Substitutions in a nanobody against a PIN domain-containing protein

An aspartate stood out in the site on the target, a PIN domain-containing protein, placing a negative charge on a loop beside a helical surface rich in methionine. All structures and binding outcomes described here were computed, and none was measured.

Target sequence: MLIDTSVLTAMMTDEEEARCFAIRMQTATARMTTPMAAAQAAIDIAARLGLTAVEAGDAVQTFLQLMNIQLLAIPPRAAFLAVEAHDRFGEGRHSTALSLNDCMTYACARYYRQPLLSKSNQFSRTDIEVA

Starting nanobody: QVQLQESGGGLVQAGGSLRLSCTTSGFTLPIIEMSWFRQAPGEEREFVGAINLVLGRTYYADSVKGRFTISRDNAKNTFYLQMNSLKTEDTAVYYCAASFVVLNDVTSPEKYDYWGQGTQVTVSS

Predicted starting complex, target first:
């Protein structure tokens, strides 16, 4: 299961969806995220909780460790998988209108062959397995 | 299933001390927030204190600040409530409660998905 920024932020700031994500994560055999997703979550959490960026980064790192979420590299191949995703599902090309960040998230889920857990429903309009 | 079980309740004289334990089991996900609540007969559940394992922070109700301390075992499956300088108004059933998410309001009982059965604490004068 690939976990994006929106799920990390939801669980760490008590969003309405947080408990639903926790339940879905219980069924996963493997949990992973990317450096981009973790860094973005730390920045978003810092703003919401009134933390410094370093404090929020430490909190995200602790959360990943506690939840047994692996931090995996964004592979170089993801760049071109993201370009393909943009051509197929991207903003201005398809009603799904994936942003570049969404296309990168899609590309990482494709590369690692993992279902994607996200707060966004946009990925269900793609050929990717949603968690 | 996640299960919470309190222990260490009993009868103690005012000014005395007591340590409650909350043992947790059945994890597929870890507890992120753990809290102690108490309920006297005919009253609503009252927040006592919480520990957040992600932020490394503890929170206490004003009525227990300086007297009560929340801690955990390094093995991470037992939480404690150390109660010092006990008063008769501390008489209640004490409950541990847990969440798998970081809570924005630790004092609200409805935020917690898992509860223990409670342990009685009676403080005599």

Numbering ran sequentially along each chain, not by an antibody scheme. Each round modified the incumbent, the best design up to that point.

Round 1 made L29G and P30M in CDR1, and the predicted verdict was essentially unchanged binding. The binder's Leu29 had rested against target Ala22, Gln26 and Met67, whereas Gly29 made only a backbone hydrogen bond with Met67. Met30 gave up the proline's contact with target Leu66 but covered the leucine's former partners plus Met25, which may have compensated. The starting design stayed.

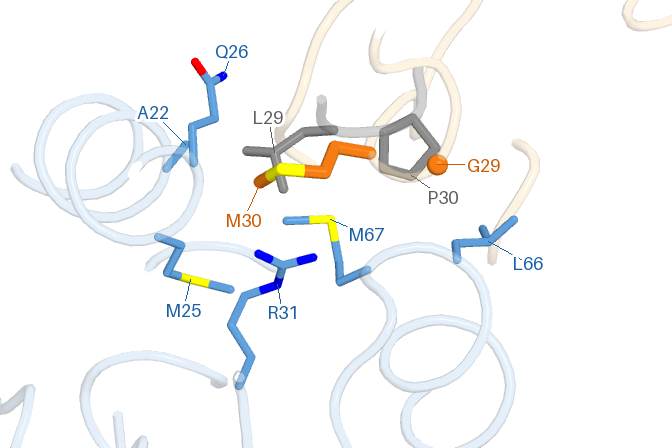
L29G and P30M near target Ala22, Gln26 and Met67, with old side chains gray, new ones orange and target residues blue. Each close-up shows one of several predicted models, with close polar atoms joined by dashes; some don't hold up in repeat predictions, and the text doesn't count them.

Round 2 made V102N in CDR3, which, if tested, was expected to come out about level with the incumbent. Asn102 kept the backbone hydrogen bond with target Met11, lost the one with Asp14 and added a bond to the backbone of Met12. This apparently even trade was not adopted.

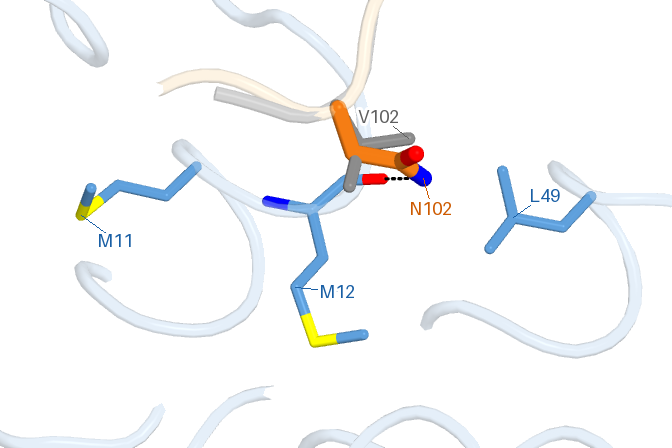
V102N beside target Met11, Met12 and Leu49.

In round 3, V101E, when placed in the incumbent, shifted predicted binding very unfavorably. Val101 in CDR3 had lain against target Met11 and Ala18, nonpolar neighbors that would probably accommodate a carboxylate poorly. The variant could not be positioned reliably, so its contacts remained unknown.

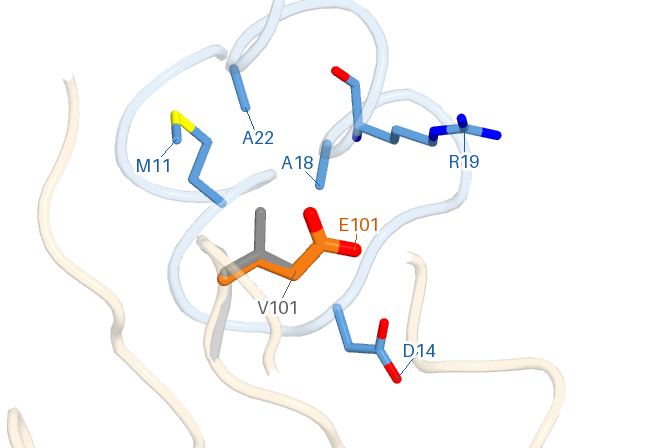
V101E with target Met11, Asp14 and Ala18.

Under F100N and K111E, in round 4, the modelled interface became weaker. In CDR3, Asn100 exchanged the phenylalanine's packing on target Ala22 for a hydrogen bond to Gln26. Glu111 formed a salt bridge with target Arg19, but put a negative charge beside Asp14, the lysine's former partner. Repulsion or lost packing could have been responsible.

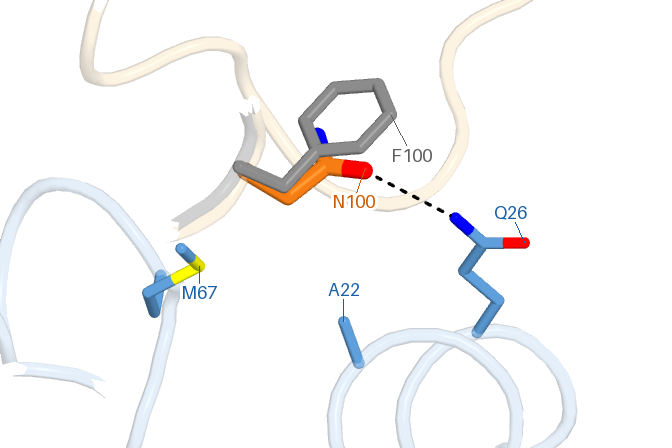
F100N near target Ala22, Gln26 and Met67.

The thing to know about L29H and N104H, in round 5, was that they weakened the predicted interaction. His29 touched only target Gln26, leaving Ala22 and Met67. His104 in CDR3 engaged target Thr13 instead of Asp14, and the binder's Val102 also lost its bond with Asp14. Either loop could have accounted for the decline.

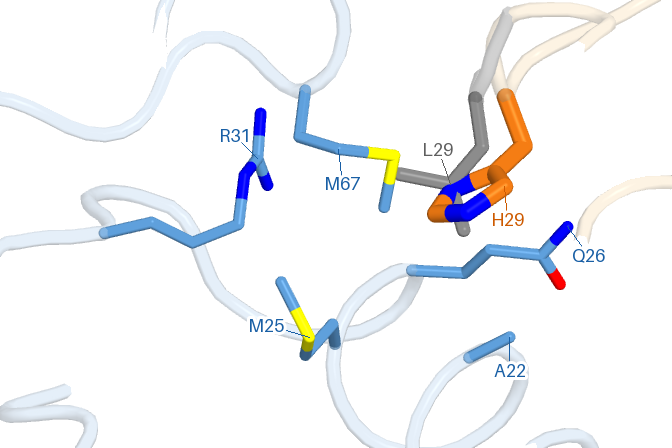
L29H facing target Ala22, Gln26 and Met67.

Next to the incumbent, the L55Y variant of round 6 was predicted to bind about equally well. Leu55 in CDR2 had only grazed target Leu51 and Ala59. The tyrosine packed against both, reached Ile45 and Leu49, and hydrogen-bonded to the backbone of Met12. The binder's Val102 again lost its bond with target Asp14, perhaps offsetting those gains, and the substitution was dropped.

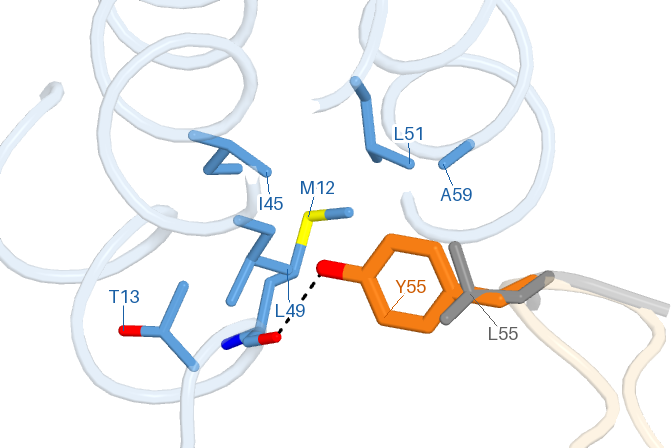
L55Y among target Met12, Ile45, Leu49, Leu51 and Ala59.

Round 7 paired E33I in CDR1 with E110S in CDR3, and the computed verdict was improved binding. Neither position touched the target steadily before or after, so direct contacts did not explain it. Elsewhere, binder Val101 gained packing on target Arg19, and binder Asn104 bonded to the backbone of target Thr13. Removing two negative charges may have helped indirectly. Both substitutions were carried forward.

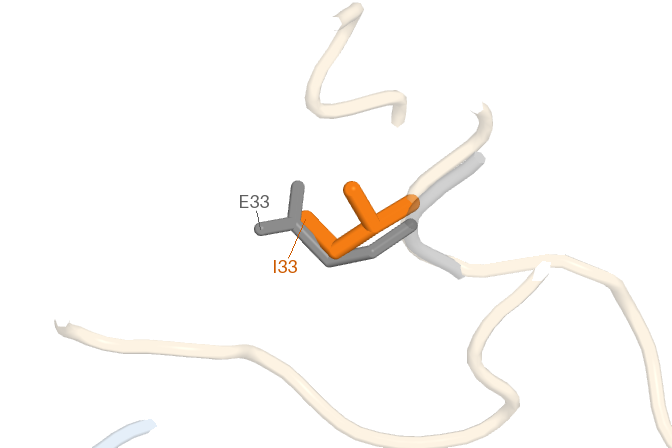
E33I, with no target residue close enough to be drawn.

Round 8 made F100H, which, if tested, was expected to come out ahead of the incumbent. His100 lost the phenylalanine's contact with target Arg19, but stayed against Ala22 and hydrogen-bonded to Gln26. A polar ring could evidently do both jobs, whereas asparagine had supplied only the bond. CDR1 also gained contacts, from Thr28 to the backbone of target Gln26, Leu29 to target Arg31 and Ile32 to target Met67, although the two gained in round 7 disappeared. F100H was kept.

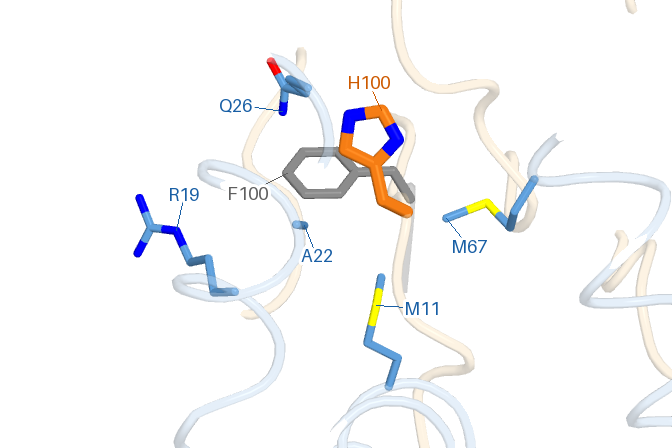
F100H beside target Arg19, Ala22 and Gln26.

In round 9, L29I and D105T, when placed in the incumbent, shifted predicted binding sharply for the worse. Binder Leu29 had by now spanned target Ala22, Met25, Gln26, Arg31 and Met67, and isoleucine missed Met25 and Arg31. Binder position 105 only brushed target Asp14 either way, while Val102 lost contact with target Phe63. Leucine's shape seemed to matter, though its effect was not isolated.

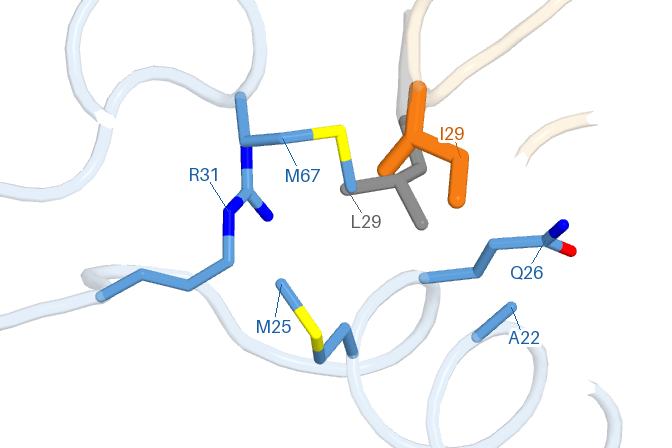
L29I with target Ala22, Met25, Gln26, Arg31 and Met67.

Under L29Y and L53W, in round 10, the modelled interface became much weaker. Tyr29 packed against and hydrogen-bonded to target Gln26 but left the leucine's other partners. Trp53 in CDR2 made firmer contact with target Leu66, while binder Thr28 and Val102 let go of target Gln26 and Phe63, respectively. The added aromatic bulk apparently could not replace the lost packing.

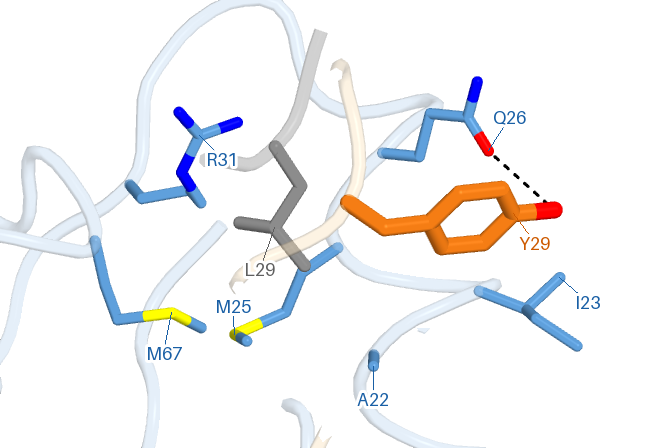
L29Y near target Met25, Gln26 and Met67.

The thing to know about V102Y and L103K, in round 11, was that they greatly weakened the predicted interaction. Tyr102 retained target Met11 and Met12 but exchanged Phe63 for Leu49. Lys103 made a salt bridge with target Asp14, which the leucine had scarcely reached, yet binder Asn104 lost its hold on that aspartate. The new charge pair may have come at the expense of a better CDR3 arrangement.

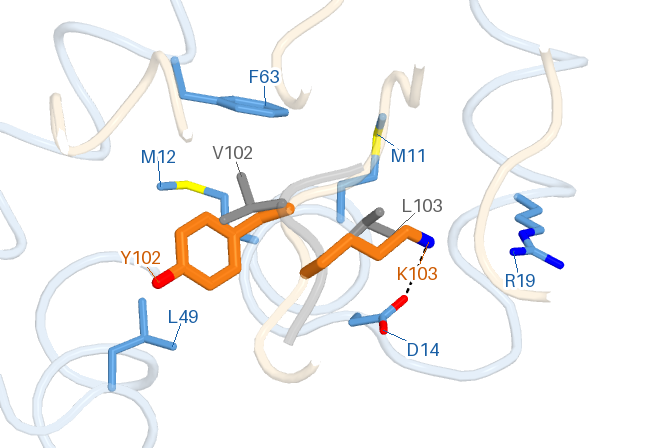
V102Y and L103K with target Met12, Asp14, Leu49 and Phe63.

Next to the incumbent, round 12's variant with P30L and R57Y was predicted to bind far worse. Binder Pro30 had sat on target Leu66, whereas Leu30 turned to Met25, Gln26 and Met67. Its neighbor Leu29 lost target Ala22 and Met25, suggesting that the two leucines competed for one patch. Position 57 in CDR2 remained at the fringe of target Leu51.

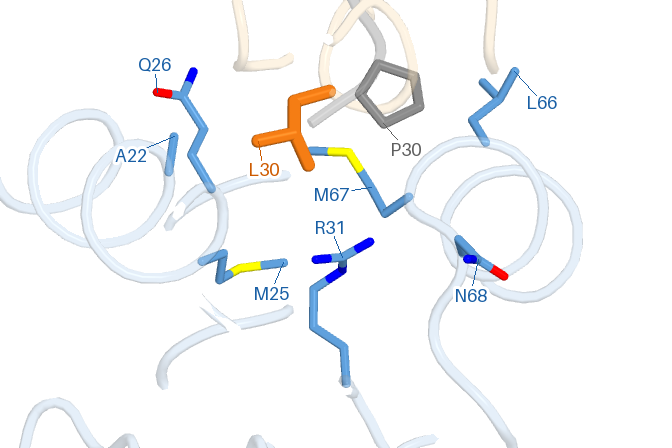
P30L near target Met25, Gln26, Leu66 and Met67.

Round 13 made P30G and M34L in CDR1, and the predicted verdict was improved binding. Gly30 replaced packing on target Leu66 with a hydrogen bond between their backbones. Glycine has the amide hydrogen and flexibility that proline lacks, a plausible advantage, although binder Thr28 and Val102 lost contacts with target Gln26 and Phe63. Binder position 34 made no stable contact either way but could have contributed indirectly. Both substitutions entered the incumbent.

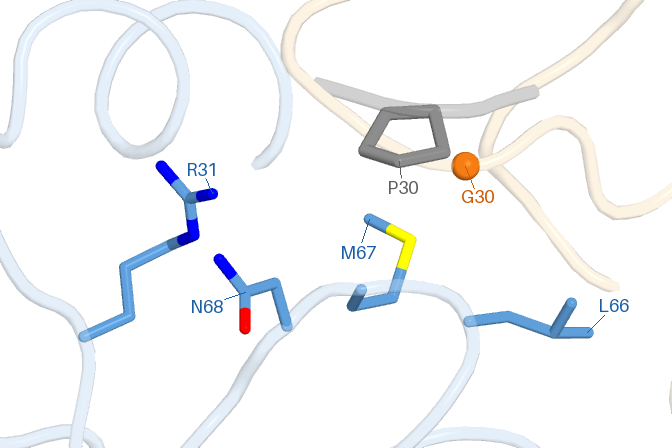
P30G beside target Leu66, Met67 and Asn68.

Round 14 made I31W and K111W, a pair that, if tested, was expected to fall far behind the incumbent. Binder position 31 hardly touched target Leu66 with either side chain. Trp111 bonded through its backbone to target Arg19, while binder Ser110 lost such a bond, and the lysine's salt bridge with target Asp14 vanished. As in round 4, losing that bridge was a possible cause.

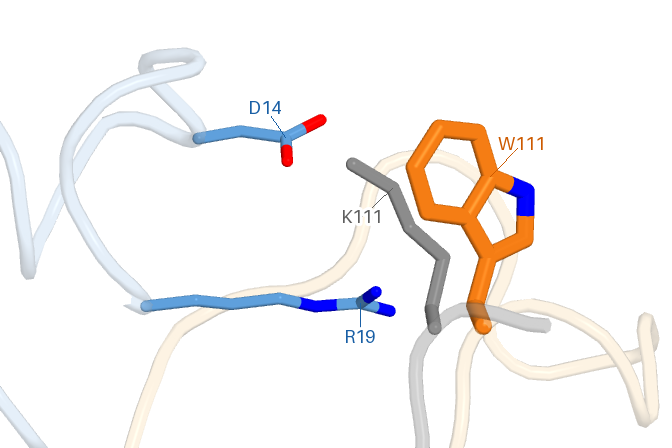
K111W with target Asp14 and Arg19.

In round 15, L29K and V102D, when placed in the incumbent, shifted computed binding very unfavorably. The nanobody moved: Lys29 left the leucine's patch for target Asn68, Asp102 lost target Met11 and Met12, and Asn104 and Lys111 engaged target Glu15. Charges at two largely nonpolar contacts probably made the original pose costly.

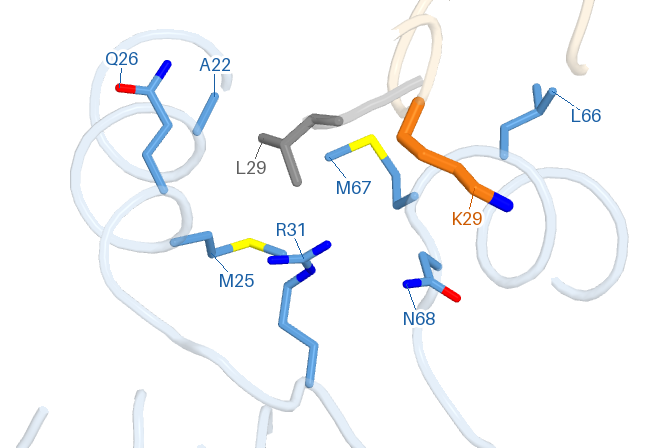
L29K near target Met25, Arg31, Met67 and Asn68.

Under I32L and S110E, in round 16, the modelled interface became neither clearly stronger nor weaker. Leu32 covered target Phe63, Leu66 and Met67 as isoleucine had, and Glu110 preserved the serine's backbone bond to target Arg19. Tolerance of the restored glutamate hinted that serine was not essential. The incumbent stayed.

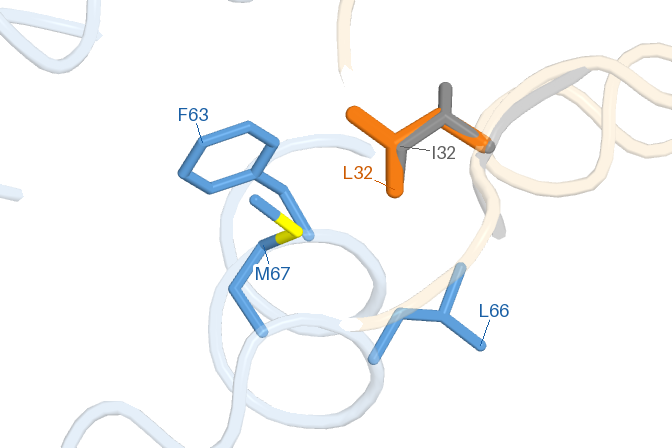
I32L against target Phe63, Leu66 and Met67.

The best design came from round 13 and carried P30G, E33I, M34L, F100H and E110S. It was predicted to bind far better than the start, with a confidently modelled interface.

Final nanobody: QVQLQESGGGLVQAGGSLRLSCTTSGFTLGIIILSWFRQAPGEEREFVGAINLVLGRTYYADSVKGRFTISRDNAKNTFYLQMNSLKTEDTAVYYCAASHVVLNDVTSPSKYDYWGQGTQVTVSS

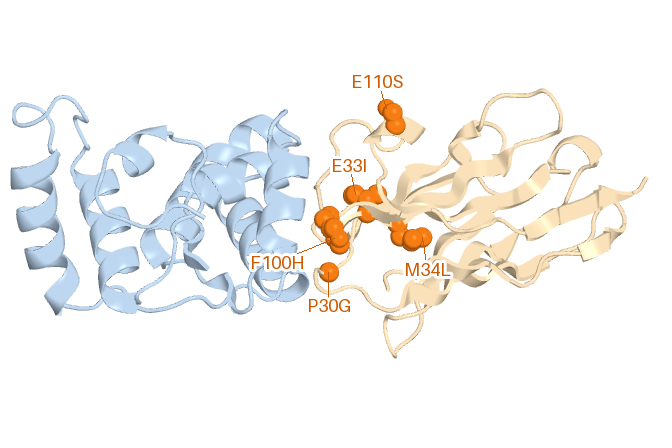
The final complex, with the target pale blue, the binder pale orange and side chains that differ from the start as orange spheres.

The predictions favored a binder that covered the target's helices with well-fitted nonpolar side chains. That meant Leu29 across target Ala22, Met25 and Met67, isoleucine or leucine at binder position 32 over target Phe63 and Leu66, and Val101 against target Ala18. Binder Val54 lay on target Ala59 and Phe63 but was never varied. Around this core, the favored polar contacts ran from binder His100 to target Gln26, from the Gly30 and Val102 backbones to target Leu66 and Met11, from Asn104 and Lys111 to target Asp14, and from Asp113 to target Arg19.

The predictions argued against a negative charge at binder position 101. On the less direct evidence of paired substitutions, they also disfavored replacing Leu29 without covering its patch, crowding it from position 30, putting charge or aromatic bulk at position 102, and giving up the lysine that paired with target Asp14.